The site on the La-type RNA-binding domain of Arabidopsis thaliana La protein 2 posed a mixed chemical problem. Acidic and basic side chains lay among small hydrophobic patches and exposed backbone, so a binder had to cover nonpolar surface while finding partners for the polar groups it took away from water. All structures and outcomes here were computed predictions, and none was measured experimentally.

Target sequence: SSFNEETAKKLLTQVEFYFSDSNLPTDGFLNREVTKSKDGLVSLPLVCSFSRMRNLLGLGNINREDIPPRIVEEVANLLRTSDFLKVSNNGQRIGRGTKLSKPE

Starting nanobody: EVQLVESGGGLVQPGGSLRLSCAASGFIFSLNTMGWFRQAPGQEREFVAAINRLGDRTDYSDSAEGRFTISRDNAKNTVYLQMNSLKPEDTGVYFCARILRRGGESVVDVWGQGTQVTVSS

This is the structural model for those sequences.
């Protein structure tokens, strides 16, 4: 990861919070995005464009379309360290996964 | 460069205990899920235990549950496996592993070199 440890922890914790049992059921916008998706995964550029995420990433007011692809890739790699999040193989979508289980 | 170095293996009698250690370097250890796997002669490498980044969630194979305890010390960049009530079936090479989530699956992206555990009378 290109993020320093403090920033990496904050980013990971923030995305884990978004998809947590304590937030997702009451987050109307994110819940709707998850429900619209056939596999429950949502756009990672969209998540990176959330206010708290933009602040942590140093991006200012930026639309999801303008999030630099390198930033999305770096965030995806970071999120793969979570024991609970599911990151798509191409790194472009994110959601809840199953908790820790036997690796293949 | 990423390295995982196991230690603590050895010869022990059935019913005995061993504590394995794995020293990690080259990555932010405190953000990564870590695990232990083992391989008996002539067998495939099998999952033993895993621990999340904070250490507050763990998972065990059926054979390890109740006898083995995985733990971590993020200040020392070290993951441990306490093995109690050892049986001859536990004999094998034990590998430390860094585990990532990819496509909804847990996969190992870094292996250690392994440490031999032999349980024999």
């Amino acid at each position: 990861s290109s993020f320093n440890e403090e920033t990496a922890k904050k980013l990971l914790t923030q995305v884990e919070f978004y998809f947590s049992d304590s937030n997702l059921p009451t987050d109307g916008f994110l819940n709707r995005e998850v429900t619209k998706s056939k596999d429950g995964l949502v756009s990672l550029p969209l998540v990176c464009s959330f206010s708290r995420m933009r602040n942590l990433l140093g991006l200012g007011n930026i639309n999801r379309e303008d999030i630099p692809p390198r930033i999305v890739e770096e965030v995806a790699n970071l999120l793969r360290t979570s024991d609970f999040l599911k990151v798509s193989n191409n790194g472009q979508r994110i959601g809840r996964g199953t908790k820790l289980s036997k690796p293949e | 460069e990423v390295q995982l170095v196991e230690s603590g293996g050895g010869l022990v009698q059935p019913g005995g205990s061993l504590r394995l250690s794995c020293a990690a370097s080259g990555f932010i250890f405190s953000l990564n899920t870590m695990g232990w796997f083992r391989q008996a002669p002539g067998q495939e490498r099998e999952f033993v235990a895993a621990i999340n980044r904070l250490g507050d969630r763990t998972d065990y194979s059926d054979s390890a549950e109740g006898r083995f305890t995985i733990s971590r010390d993020n200040a020392k960049n070290t993951v441990y496996l306490q093995m109690n009530s050892l049986k001859p079936e536990d004999t094998g090479v034990y590998f430390c592993a860094r585990i990532l989530r990819r496509g909804g699956e847990s996969v190992v992206d870094v292996w250690g070199q392994g440490t031999q555990v032999t349980v024999s009378s």

Numbering ran sequentially along each chain, without an antibody scheme. Initially, the nanobody's CDR1 loop lay against the target's first helix and Thr81, CDR2 met target Glu16 and Asp83, and CDR3 reached target Arg80, Val87 and the C-terminal tail. Each variant was made from the parent sequence, meaning the best nanobody so far.

## Variant 1: Arg102Tyr

Arg102Tyr in CDR3 came out slightly ahead in the prediction and was kept. The arginine had only grazed target Val87 and Asn89, whereas tyrosine rested against target Arg80. An aromatic ring can lie along an arginine without charge repulsion, which may explain the gain.

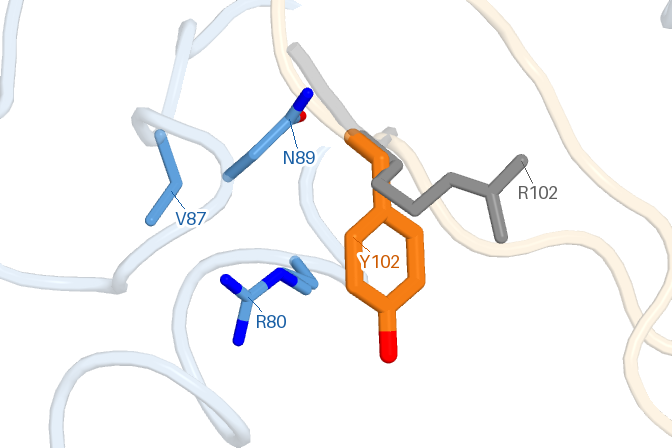
Arg102Tyr near target Arg80, Val87 and Asn89, with the old side chain gray, the new one orange and target residues blue. Throughout, dashed lines are the polar contacts of just the one model drawn; only those that persist from model to model count as bonds in the text.

## Variant 2: Arg101Gln

Arg101Gln in CDR3 finished about level and was not kept. The backbone hydrogen bond to target Arg80 survived, while bonds to target Thr98 gave way to contacts with target Leu85 and Lys86, apparently an even trade.

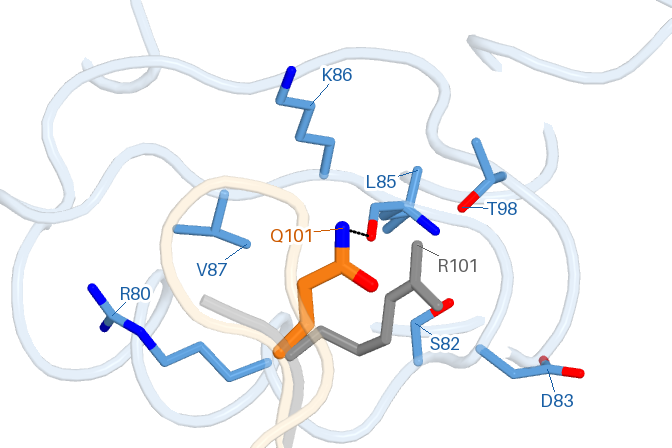
Arg101Gln among target Arg80, Leu85, Lys86 and Thr98.

## Variant 3: Asp59Leu, Tyr102Phe, Ser106Val

Asp59Leu in CDR2, with Tyr102Phe and Ser106Val in CDR3, fell far behind. The nanobody could not be placed reliably. All three swaps removed polar groups, including the serine hydroxyl that bonded to target Ser101, but none could be blamed individually.

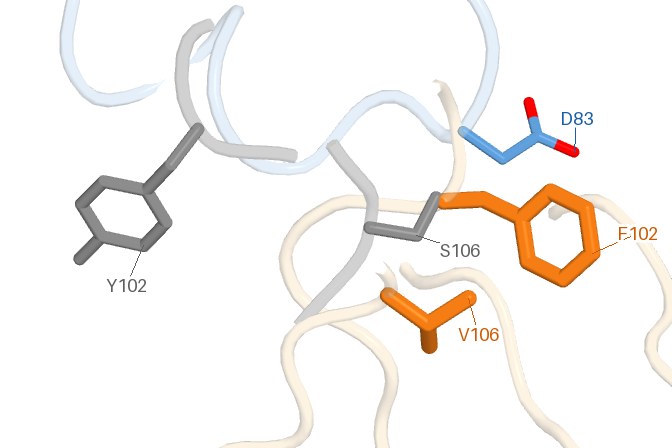
Tyr102Phe and Ser106Val with target Asp83, the old binder overlaid on the new pose.

## Variant 4: Thr33Ile

The CDR1 swap Thr33Ile came out far ahead and entered the parent sequence. Threonine had bonded to the backbone of target Thr81 and touched target Leu100. Isoleucine gave up the bond but nestled against both residues and target Asp83, suggesting that fuller packing outweighed the loss.

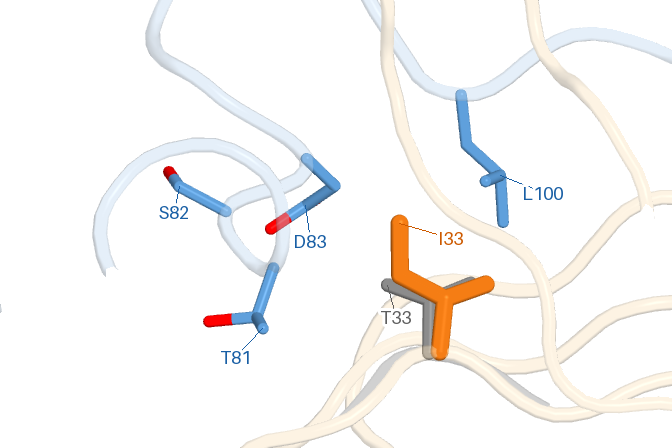
Thr33Ile beside target Thr81, Asp83 and Leu100.

## Variant 5: Asn52Arg

With Asn52Arg in CDR2, the design dropped far behind. A salt bridge replaced the hydrogen bond to target Asp83, but the nanobody shifted and lost packing against target Leu100, Lys102 and Pro103. The longer side chain probably did not fit the original arrangement.

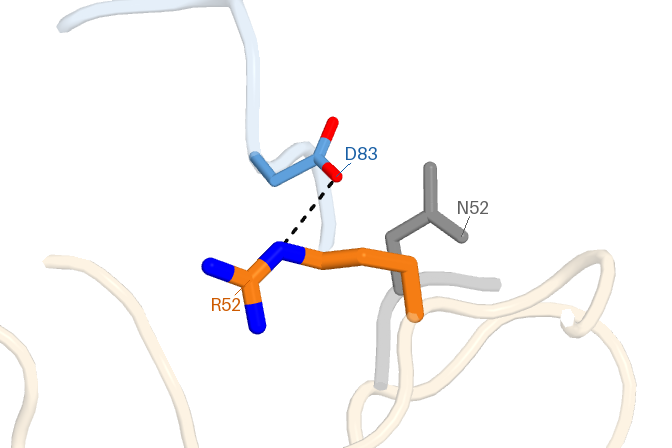
Asn52Arg next to target Asp83.

## Variant 6: Arg101Tyr

Arg101Tyr in CDR3 landed far behind in the prediction. Arginine had hydrogen-bonded to target Arg80, Thr98 and Ser101, and with tyrosine no dependable complex emerged. Since glutamine had been tolerated, the rigid ring seemed a likelier cause than the lost charge.

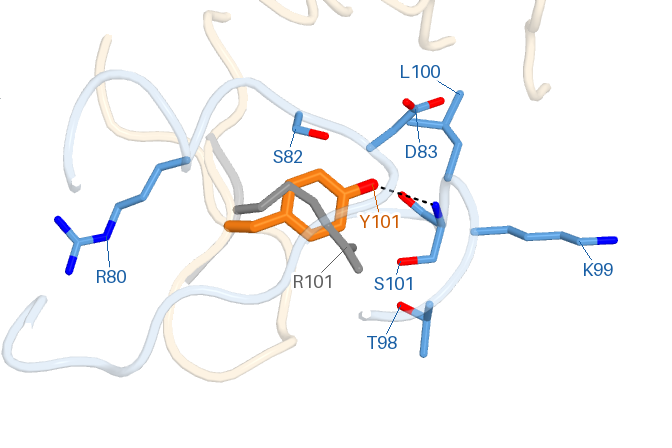
Arg101Tyr with target Arg80, Thr98 and Ser101.

## Variant 7: Val108Ala

Val108Ala in CDR3 made little difference, and the parent sequence stood. Binder positions 108 and 99 both lost contact with target Pro103, while binder Asp59 and Tyr60 picked up target Lys102, perhaps in compensation.

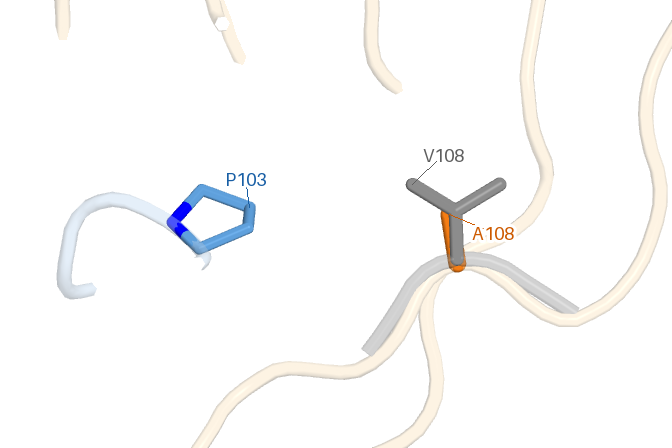
Val108Ala near target Pro103.

## Variant 8: Ser106Asp

Ser106Asp in CDR3 came out behind. Aspartate kept serine's contacts with target Ser101 and Pro103 and added hydrogen bonds to the tail, although binder Leu31 left target Ala8. The cost of partly burying a charge near target Glu104 may have exceeded those gains.

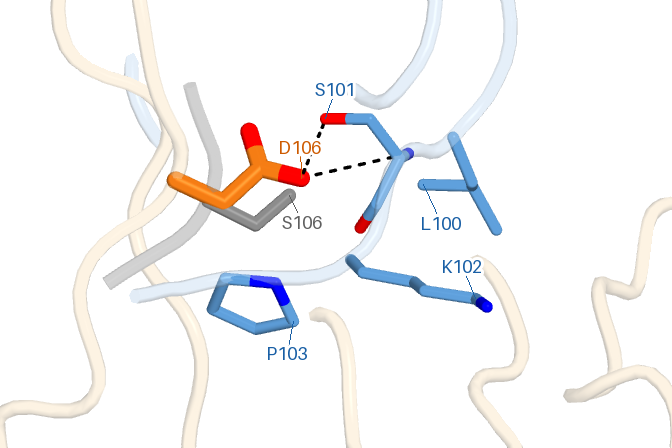
Ser106Asp along target Leu100, Ser101, Lys102 and Pro103.

## Variant 9: Ile33Pro

Ile33Pro in CDR1 trailed the parent sequence. Proline still touched target Thr81 but no longer reached target Asp83 or Leu100. Reduced packing, or proline's constraint on the backbone, could account for this.

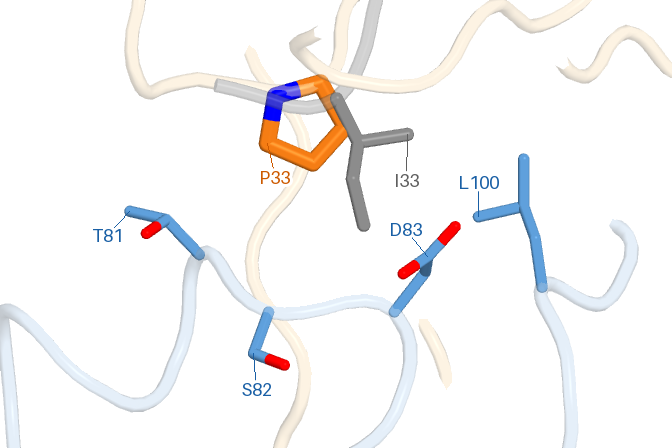
Ile33Pro beside target Thr81, Asp83 and Leu100.

## Variant 10: Tyr102Gln

The prediction put Tyr102Gln in CDR3 behind. Both side chains lay against target Arg80, so the contacts alone did not explain the difference. A flat ring may simply have covered the arginine better.

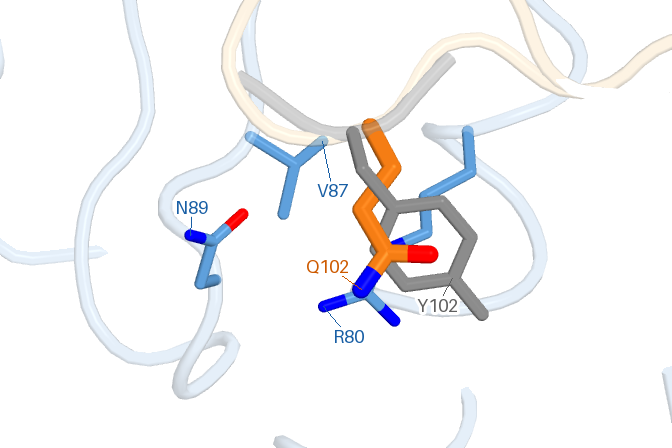
Tyr102Gln with target Arg80, Val87 and Asn89.

## Variant 11: Tyr102Arg

Tyr102Arg, restoring the original CDR3 residue, also came out behind. Packing against target Arg80 was replaced by two positive charges in close proximity. Repulsion was a plausible cause, consistent with the first variant.

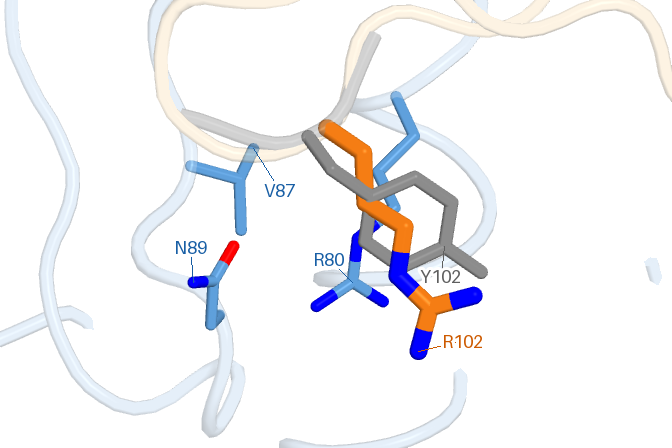
Tyr102Arg near target Arg80, Val87 and Asn89.

## Variant 12: Ile33Gln, Arg101Gln, Gly103Gln

Ile33Gln in CDR1, with Arg101Gln and Gly103Gln in CDR3, finished far behind. Binder Gln33 bonded to target backbone but lost target Leu100, and Gln101 lost the bonds to target Thr98 and Ser101. Binder Gln103 added contacts with target Lys86, Ser88 and Asn89. Arg101Gln alone had been neutral in an earlier parent sequence, which pointed toward the other swaps or the combination.

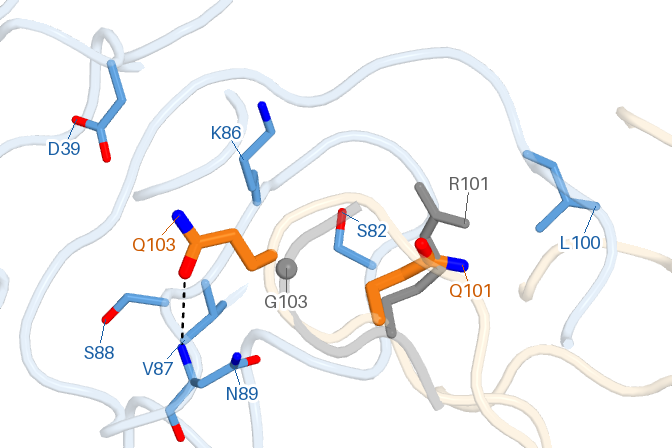
Arg101Gln and Gly103Gln among target Lys86, Val87, Ser88 and Asn89.

## Variant 13: Gly104Gln

Gly104Gln in CDR3 left the design far behind. Glycine had only brushed target Lys86, Thr98 and Ser101, yet its replacement made the docking uncertain. The loop may have needed glycine's small size or unusual backbone angles.

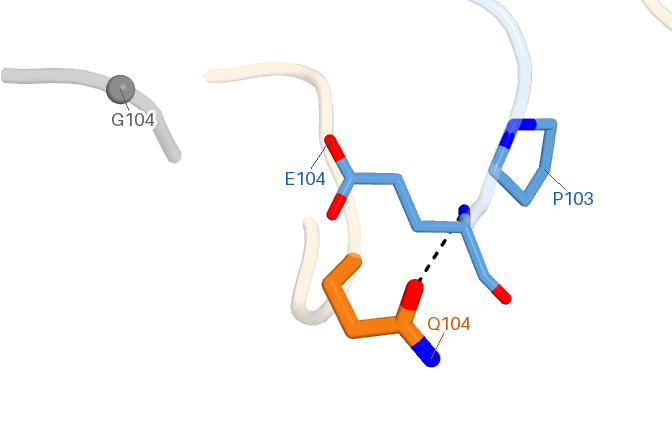
Gly104Gln with target Pro103 and Glu104, the old binder overlaid on the new pose.

## Variant 14: Leu31Val, Asn32Tyr, Ile33Thr

Together, the CDR1 swaps Leu31Val, Asn32Tyr and Ile33Thr came out ahead and were carried forward. Binder Val31 kept target Leu12 but released Ala8 and Lys9 on the same helix. Binder Tyr32 lay against target Thr81, as asparagine had, and Thr33 exchanged packing for hydrogen bonds to that residue's backbone. Isoleucine had earlier beaten threonine, so the neighboring swaps may have offset or altered that preference, though their contributions were not separated.

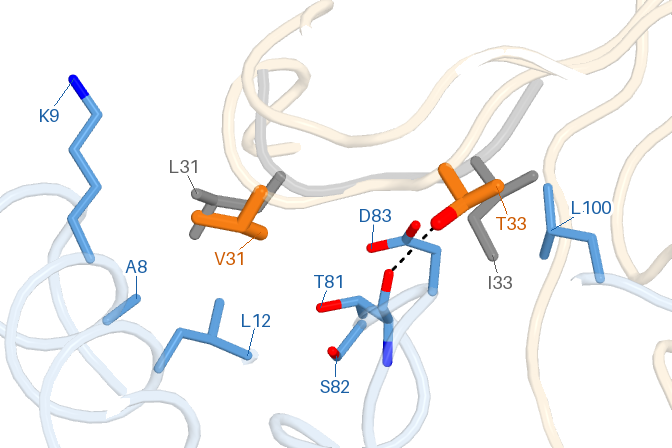
Leu31Val and Ile33Thr near target Ala8, Lys9, Leu12 and Thr81.

## Variant 15: Thr33Arg, Asn52Tyr, Glu105Arg

Thr33Arg, Asn52Tyr and Glu105Arg, one in each CDR, fell behind. The new arginines formed salt bridges with target Asp83 and Glu104, respectively, and tyrosine stayed against target Asp83. However, threonine's bonds to target Thr81 disappeared, as did the bridge from binder Arg57 to target Asp83. The new pairings seemingly displaced more useful ones.

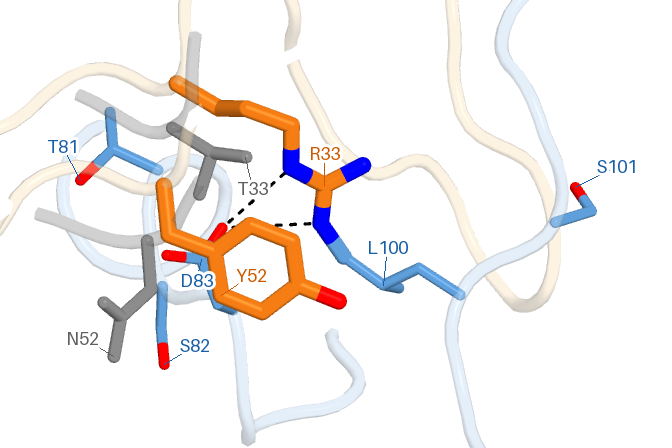
Thr33Arg and Asn52Tyr beside target Thr81, Asp83 and Leu100.

## Variant 16: Thr33Lys, Arg101Gln, Gly103Trp

Combining Thr33Lys in CDR1 with Arg101Gln and Gly103Trp in CDR3 put the design far behind. Lysine lost the bonds to target Thr81, and glutamine the bond to target Thr98. Tryptophan spread over target Leu41 and Lys86 through Ser88 but lacked glycine's backbone bond to target Val87. The nanobody shifted, possibly to accommodate the added bulk.

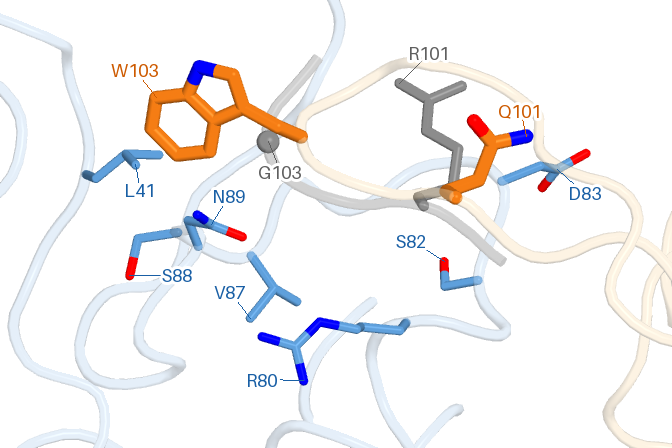
Arg101Gln and Gly103Trp among target Leu41, Arg80, Asp83 and Val87.

## Variant 17: Val31Gln, Ala50Asn, Gly104Tyr

Val31Gln in CDR1, Ala50Asn in CDR2 and Gly104Tyr in CDR3 came out far behind, with no trustworthy placement. Previously, valine had touched target Leu12, alanine had skimmed target Leu100, and glycine's backbone had bonded to target Ser101. Losing binder Gly104 was again a suspect, although not isolated here.

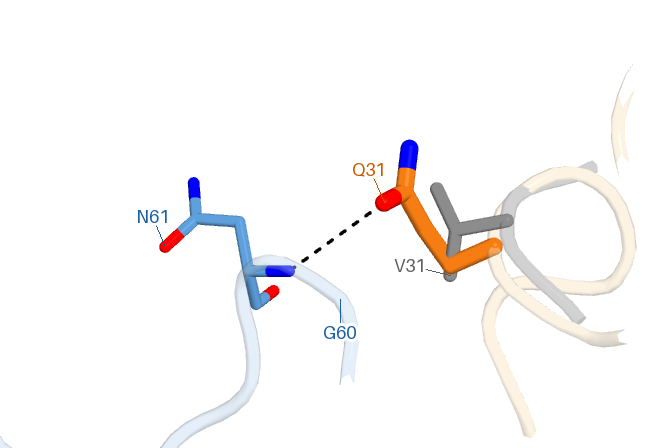
Val31Gln with target Gly60 and Asn61, the old binder overlaid on the new pose.

## Variant 18: Ile28His, Arg53Lys, Asp59Glu

Ile28His in CDR1, with Arg53Lys and Asp59Glu in CDR2, ended far behind in the prediction. No convincing pose was found. Isoleucine had rested on target Glu5, arginine had engaged target Leu12, Thr13 and Glu16, and aspartate had made little contact. Lysine may not have reproduced arginine's hydrogen bonding, but the cause remained unresolved.

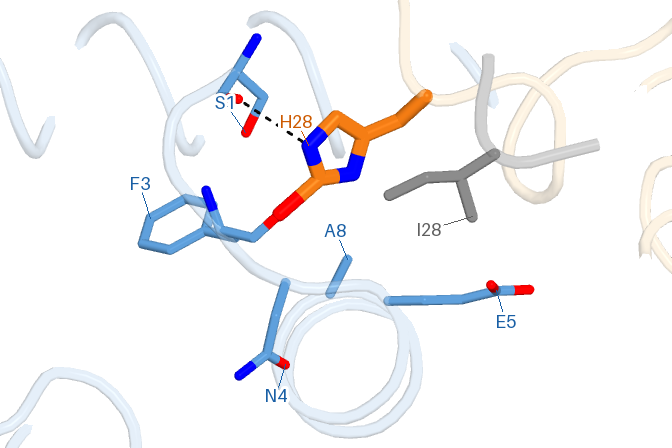
Ile28His near target Phe3, Asn4, Glu5 and Ala8.

## What the predictions favored

The best design was variant 14, far ahead of the start and with a confidently predicted interface. It carried Leu31Val, Asn32Tyr and Arg102Tyr, with position 33 back at threonine.

Final nanobody: EVQLVESGGGLVQPGGSLRLSCAASGFIFSVYTMGWFRQAPGQEREFVAAINRLGDRTDYSDSAEGRFTISRDNAKNTVYLQMNSLKPEDTGVYFCARILRYGGESVVDVWGQGTQVTVSS

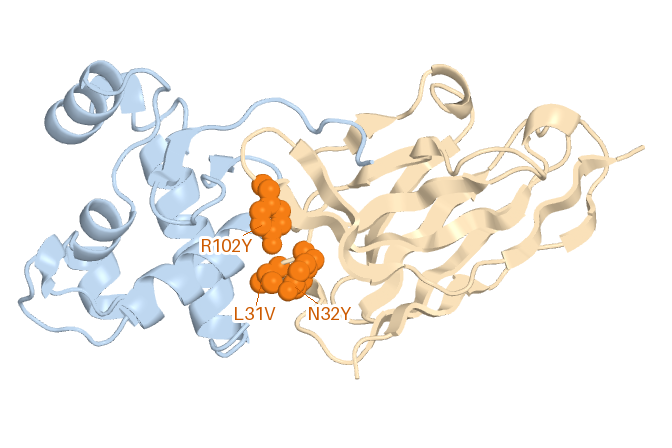
The final complex, with the target pale blue, the binder pale orange and side chains that differ from the start as orange spheres.

The predictions favored a binder that gripped exposed target backbone: binder positions 31 and 33 at target Thr81, 101 at target Arg80, and 103 at target Val87. They preferred tyrosine at 102 against target Arg80, and at 33 either a well-packed isoleucine or a hydrogen-bonding threonine alongside Val31 and Tyr32. Position 101 accepted a flexible polar side chain. Around this center, binder Arg53 and Arg57 paired with target Glu16 and Asp83, while framework Phe37 and Phe47 covered target Pro103.

The predictions also favored keeping binder Asn52, Gly104 and Ser106 compact and uncharged. They disfavored proline at 33, tyrosine at 101 and a positive charge at 102, and they did not reward new salt bridges or bulk that came at the expense of existing contacts.